Interviewer: The target is a zinc finger DNA binding protein from Obtectomera, possibly just one domain of it: MDFISKQYEDVKDKLAKLDTDRKNNLIVIRNLEQKVENLERAQKQASIEIKNIPVIKKEAKEHLIQLVKKVGESVDCCVEENQIRDVFRLKTAKEYNRPVIVDFTTVTLKEKFLESFKKYNKSSDNKLNTSDLKIEGQRRPVFVSEMLTQSARKLYFHTRQFSKDHGYKYCWTAHGKVFLRKEEGAPTRRIDNEADLGKLLHPQDK

The starting binder is a nanobody, numbered sequentially along its chain: QVQLQESGGGLVQAGGSLRLSCAASGSVSGINYMGWYRQAPGKQREFVAISYTTFNIYAGSVKGRFTISRDNAKNTVYLQMNSLEPEDTAVYYCNVLQGKVQYWGQGTQVTVSA

Designer: Every structure and binding outcome here comes from computation, not experiment.

Interviewer: Take the binder swaps Tyr52Glu and Leu97Gln. Tyr52, in CDR2, packs on the target's Gln161 and hydrogen-bonds to its Asp165 and His166. Leu97, in CDR3, rests against Asp165. How do they alter the predicted interaction?

Designer: It is greatly diminished, and no reliable pose emerges. Glutamate gives up the ring and would put a negative charge near the target's Asp165, a plausible cause, though Gln97 may contribute.

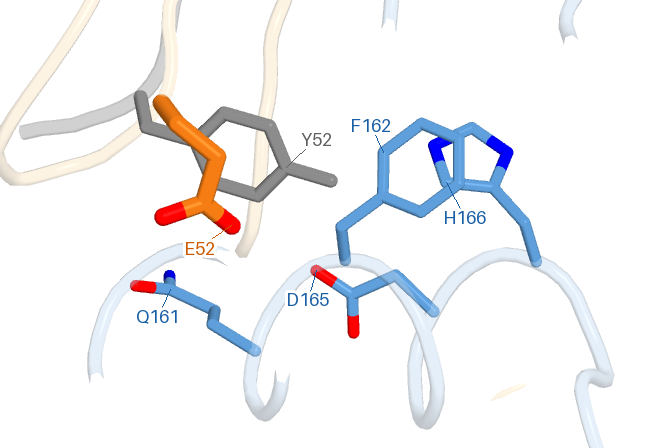
Tyr52Glu laid onto the parent's pose, with the old side chain gray, the new one orange, and target residues Gln161, Phe162, Asp165 and His166 blue. These views use one predicted model apiece and draw its polar contacts as dashes; the discussion ignores those that don't recur across predictions.

Interviewer: Next come Tyr52Phe, Asn56Asp and Leu97Tyr. The binder's Asn56, in CDR2, only grazes the target's Glu194. Would dropping this mutant mean missing a better binder?

Designer: No, predicted binding falls sharply, with no trustworthy placement. Phenylalanine keeps the ring but lacks the hydrogen-bonding hydroxyl, and Asp56 could repel Glu194. The swaps can't be judged separately.

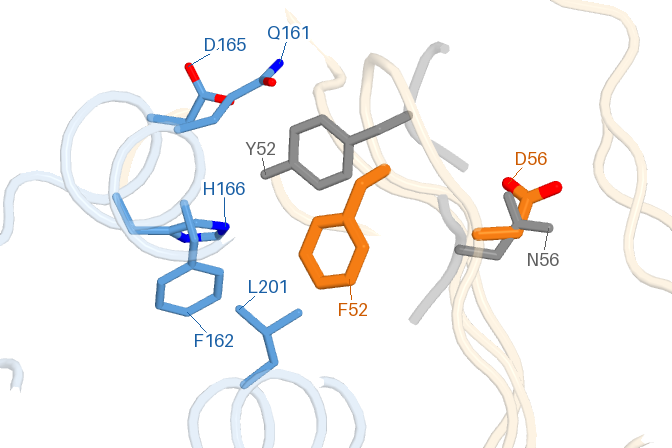
Tyr52Phe and Asn56Asp, with target residues including Gln161, Asp165 and His166.

Interviewer: Now Tyr52Phe comes with Ile57Trp. Ile57, in CDR2, packs on the target's Phe162 and Leu197. Is this a stronger predicted binder than the parent sequence, or a weaker one?

Designer: A far weaker one, without a dependable pose. The hydroxyl is missing again, and tryptophan may be too large for the hydrophobic spot that isoleucine occupies.

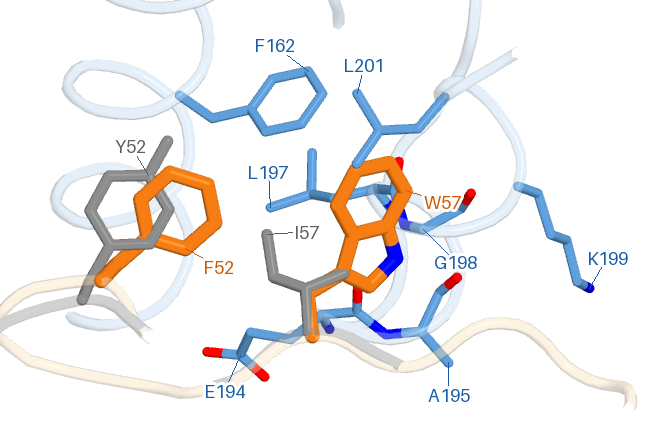
Tyr52Phe and Ile57Trp laid onto the parent's pose, with target residues including Phe162, Leu197 and Leu201.

Interviewer: What do Tyr33Leu, Tyr52Met and Leu97Ala do to the modelled interaction? The binder's Tyr33, in CDR1, lies against the target's Asp165 and His166.

Designer: They weaken it severely, leaving no convincing complex. All three positions adjoin Asp165, and the new side chains offer it no hydrogen bond, which may be the trouble.

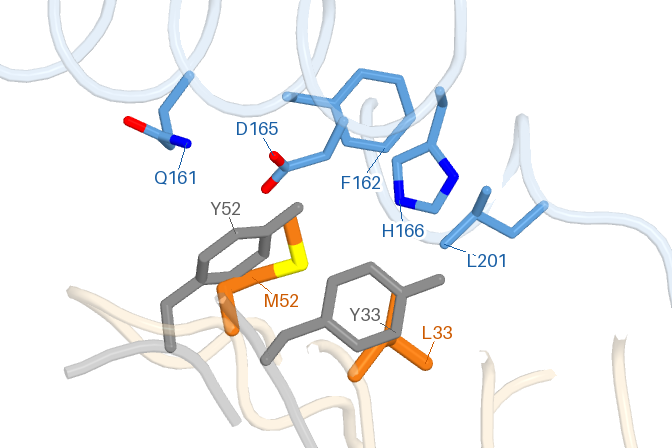
Tyr52Met and Tyr33Leu, with target residues including Phe162, Asp165 and His166.

Interviewer: Consider Asn32Asp with Tyr52Arg. Asn32, in CDR1, packs on the target's Asp165 and hydrogen-bonds to it. Would I lose a better binder by skipping this pair?

Designer: No, expected binding drops steeply and the pose is uncertain. Arginine could in principle pair with Asp165, but it may not replace the ring's fit, while Asp32 turns a hydrogen-bond donor into a like charge.

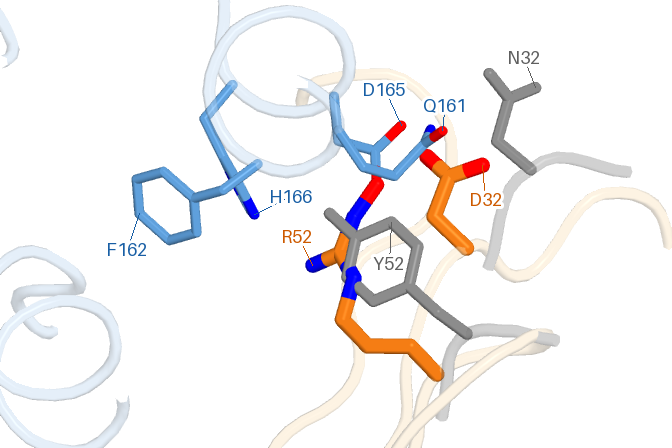
Tyr52Arg and Asn32Asp, with target residues Gln161, Phe162, Asp165 and His166.

Interviewer: Then Tyr52Trp and Phe55Ser. Phe55, in CDR2, packs on the target's His158 and Glu194. Stronger or weaker in the predictions?

Designer: Much weaker, with no credible pose. Tryptophan is aromatic, but bulkier than tyrosine and with its donor elsewhere. Serine probably leaves the surface under Phe55 uncovered.

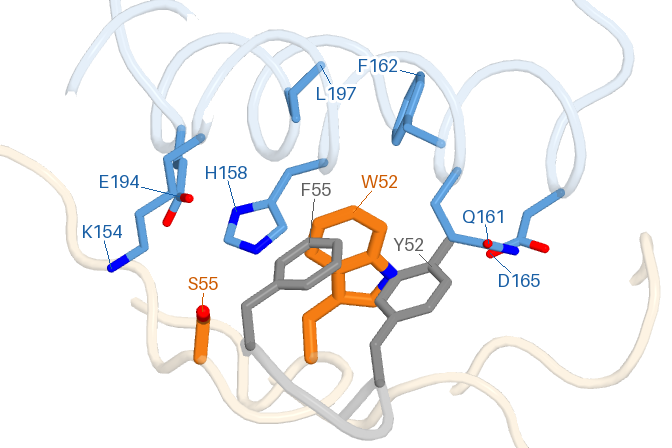
Tyr52Trp and Phe55Ser, with target residues including His158, Gln161, Asp165 and Glu194.

Interviewer: How does the computed interaction change if Tyr52Trp comes with Phe55Ala, at those same sites?

Designer: It is again greatly reduced, with no settled placement. Serine's polarity therefore seems not to be the whole explanation. Both mutants lose the Phe55 ring and both carry Trp52, so either change could be responsible.

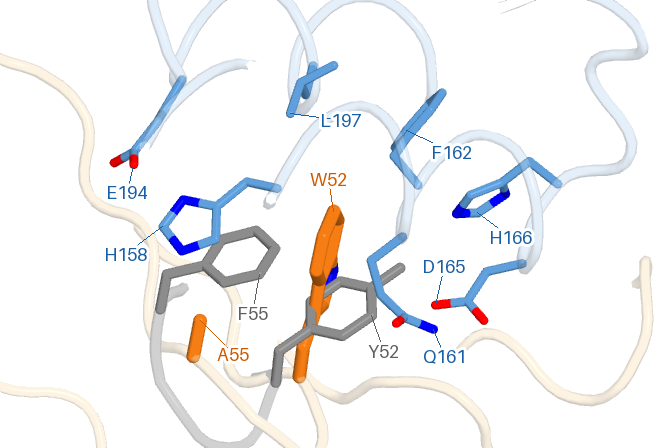
Tyr52Trp and Phe55Ala, with target residues including His158, Gln161, His166 and Glu194.

Interviewer: Another mutant combines Ile50Tyr and Phe55Ser. Ile50, in CDR2, just brushes the target's His166 and Leu201. Is it worth keeping on the panel?

Designer: No, predicted binding declines drastically, and no firm pose is found even with Tyr52 intact. That adds suspicion to the loss of Phe55, although tyrosine at 50 may also crowd the interface.

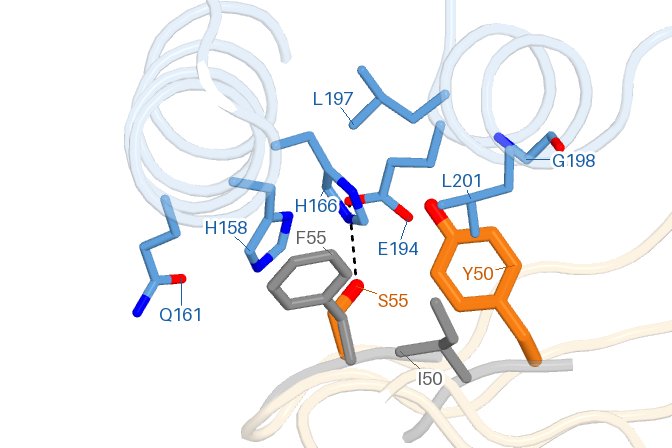
Phe55Ser and Ile50Tyr, with target residues including His158, His166, Glu194 and Leu201.

Interviewer: Ile50His changes that lightly touching position too, alongside Gln102Asn in CDR3, where glutamine has no steady target contact. Is the predicted binding stronger or weaker?

Designer: Stronger, and this becomes the parent sequence. His50 packs on the target's Leu201, though the binder's Tyr52 stops packing on Gln161. Asn102 also makes no lasting contact. A compact ring filling space beside Leu201 is the likelier explanation, but neither swap appears alone.

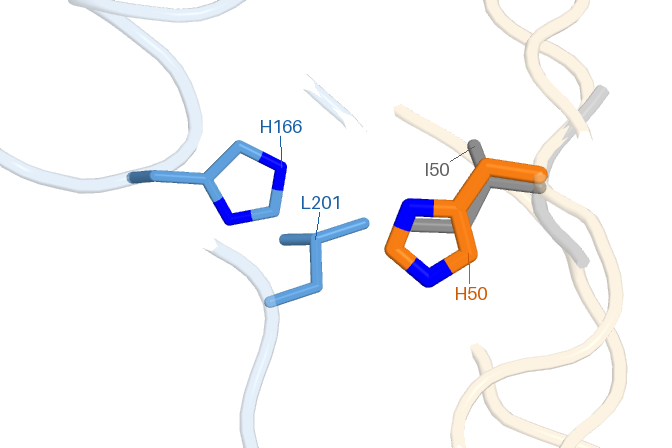
Ile50His, with target residues His166 and Leu201.

Interviewer: On that new parent, take His50Asn, Phe55His and Leu97His. His50 meets the target's Leu201, Phe55 covers His158, Gln161 and Glu194, and Leu97 touches Asp165. What happens to the modelled interaction?

Designer: It is greatly diminished. Asn50 only skims His166 and Leu201, His55 retains just His158, and His97 hardly reaches Asp165. The binder's Asn32 also loses its hold on Asp165, and its Ile57 comes off Glu194. These more polar side chains seem to loosen packing across the site.

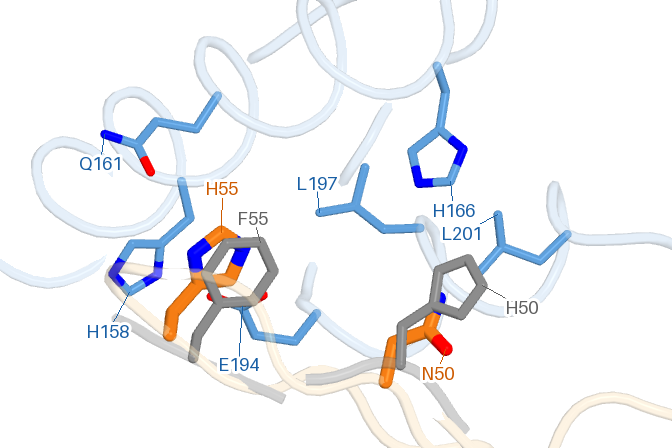
Phe55His and His50Asn, with target residues including His158, Gln161, Glu194 and Leu201.

Interviewer: Now Tyr33Asn, Thr54Leu and Leu97Ala. Tyr33 packs on the target's Asp165 and His166, and Leu97 on Asp165. Thr54, in CDR2, lightly touches Phe157 and His158. Would dropping this mutant cost me a better binder?

Designer: Yes, keep it. It is predicted to bind better and becomes the parent sequence. Asn33 packs on Asp165 and hydrogen-bonds to it, Ala97 sits against His166, and Leu54 stays peripheral, now also grazing Gln161.

Elsewhere in the binder, Asn32 leaves Asp165 for a backbone hydrogen bond with Gln161, Tyr52 gains packing on Gln161 and Phe162, and His50 loses its packing on Leu201. Smaller side chains at 33 and 97 may let the loops settle closer, though no single swap can take the credit. Leu97Ala also appeared with Tyr33Leu and Tyr52Met, so its company evidently matters.

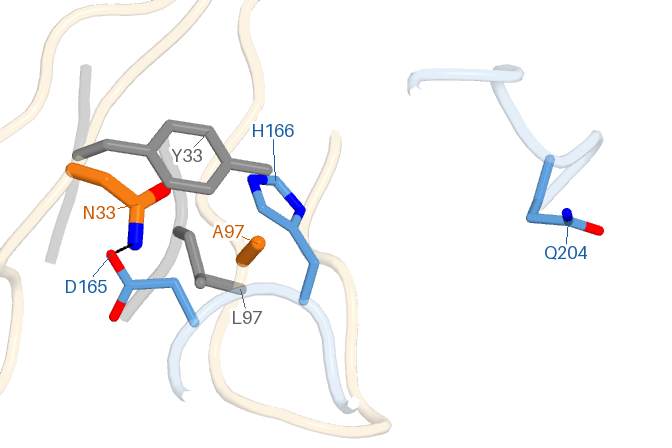
Tyr33Asn and Leu97Ala, with target residues Asp165, His166 and Gln204.

Interviewer: From there, consider Tyr52Glu and Phe55Ile. Tyr52 now packs on the target's Gln161, Phe162 and His166, hydrogen-bonding to the last. Phe55 covers His158, Glu194 and Leu197. A stronger predicted binder, or a weaker one?

Designer: A far weaker one, with no reliable pose. Isoleucine stays hydrophobic but lacks a flat face, and glutamate again brings charge near Asp165. Losing both rings probably removes the center of the interface.

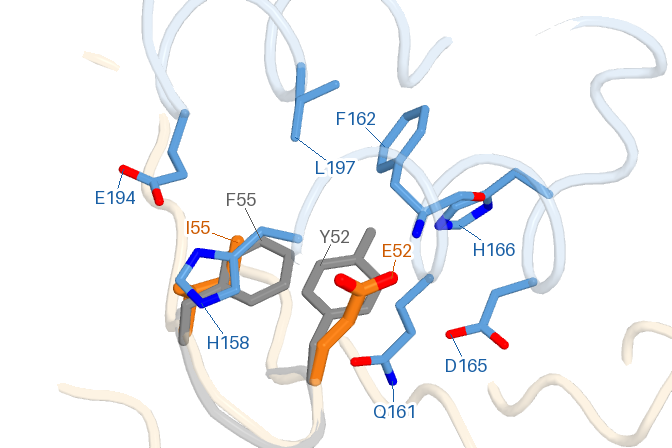
Tyr52Glu and Phe55Ile laid onto the parent's pose, with target residues including His158, Phe162, Asp165 and His166.

Interviewer: How do Phe55Asp and Gly99Pro alter the computed interaction? Gly99, in CDR3, makes a backbone-to-backbone hydrogen bond with the target's Asp165.

Designer: It weakens enormously, and no convincing complex forms. Aspartate would trade the ring's packing for a negative charge near the target's Glu194. Proline lacks a backbone NH and restricts the loop, so it could disrupt the bond with Asp165.

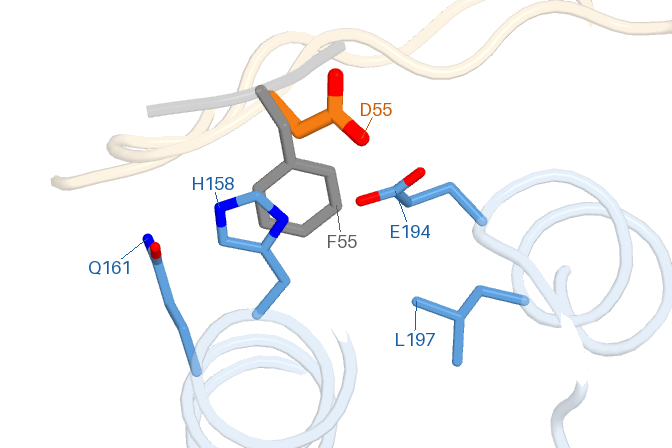
Phe55Asp laid onto the parent's pose, with target residues His158, Gln161, Glu194 and Leu197.

Interviewer: Gly99Lys changes the same glycine, together with Thr53Ile. Thr53, in CDR2, hydrogen-bonds to the target's Gln161 through both backbone and side chain. Would I miss a better binder by leaving this out?

Designer: No, predicted binding declines, though a pose survives. Ile53 only brushes Gln161, and Lys99 has no steady contact. The binder's His50 gains packing on Leu201 and its Tyr52 on Asp165, apparently too little to offset the lost hydrogen bonds. Isoleucine has no hydroxyl, and the loop may need glycine's flexibility.

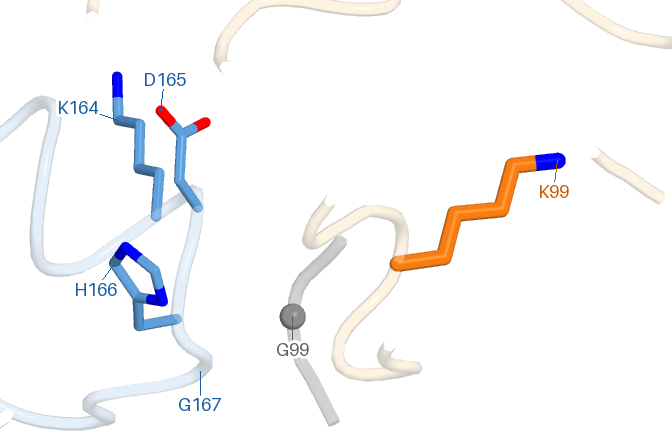
Gly99Lys, with target residues Lys164, Asp165, His166 and Gly167.

Interviewer: Next are Asn33Lys and Ala97Leu. Asn33 packs on and hydrogen-bonds to the target's Asp165, and Ala97 touches His166. Stronger or weaker than the parent sequence, as modelled?

Designer: Much weaker, with no dependable placement. Lysine looks a natural partner for aspartate, but may be too long here. Leucine served at 97 in earlier parents, so any crowding from it would depend on its neighbors.

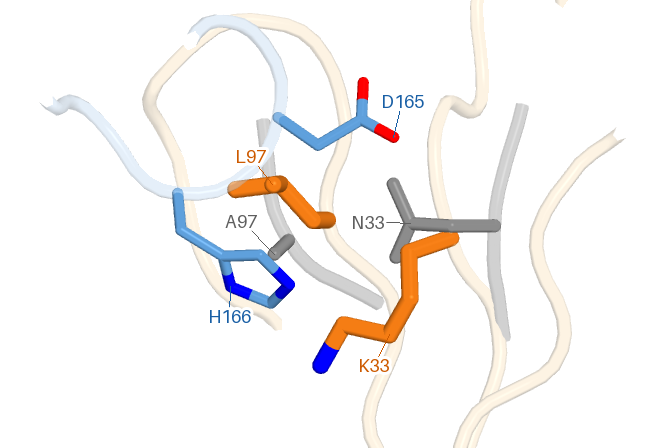
Ala97Leu and Asn33Lys laid onto the parent's pose, with target residues Asp165 and His166.

Interviewer: Take Asn33Arg, Phe55Leu and Ile57Asp. Asn33 and Phe55 sit as before, and Ile57 packs on the target's Glu194, Leu197 and Leu201. What is the predicted effect on the interaction?

Designer: It is severely diminished, and the pose is unresolved. Aspartate at 57 would face both leucines and a like-charged glutamate. Arginine may share lysine's poor fit, and leucine removes the ring at 55. Any of these could contribute.

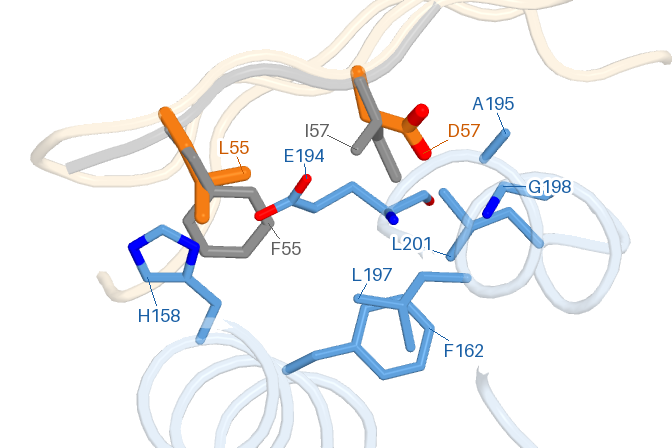
Phe55Leu and Ile57Asp laid onto the parent's pose, with target residues including His158, Glu194, Leu197 and Leu201.

Interviewer: Which design is best overall?

Designer: The one carrying Tyr33Asn, Ile50His, Thr54Leu, Leu97Ala and Gln102Asn. It is predicted to bind far better than the start, with moderate confidence in its interface: QVQLQESGGGLVQAGGSLRLSCAASGSVSGINNMGWYRQAPGKQREFVAHSYTLFNIYAGSVKGRFTISRDNAKNTVYLQMNSLEPEDTAVYYCNVAQGKVNYWGQGTQVTVSA

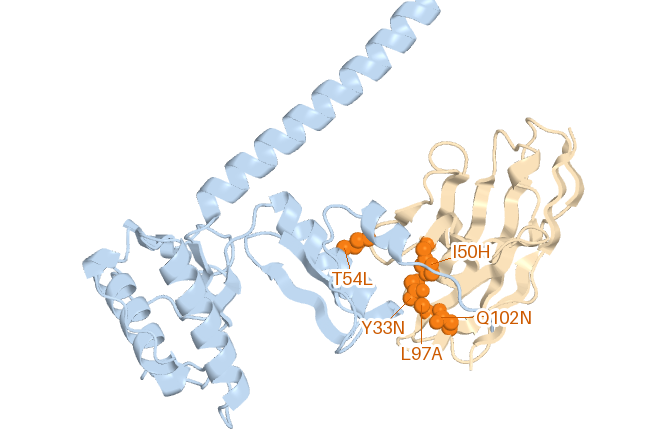
The final complex, with the target pale blue, the binder pale orange and side chains that differ from the start as orange spheres.

Interviewer: What does this target want from a binder?

Designer: The predictions favor a CDR2 that covers its helical surface. That means tyrosine at 52 against the target's Gln161, Phe162 and His166, and phenylalanine at 55 over His158, Glu194 and Leu197. Threonine at 53 hydrogen-bonds to Gln161, and a medium hydrophobic side chain at 57 meets Leu197 and Leu201. Every mutant replacing Tyr52 or Phe55 fares far worse, though always with other swaps present.

Around the target's Asp165 and His166, they favor small, neutral partners: asparagine at 33, alanine at 97, and glycine at 99, whose backbone bonds to Asp165 as Gln98's does. In the binder's framework, Phe47 packs on the target's Gly198 and Leu201, while Tyr37, Arg45 and Trp104 meet Pro203.

They disfavor mutants that put acids near Asp165 or Glu194, long basic side chains at 33, or tryptophan at 57, and those that give up the central rings or the hydrogen bonds around them.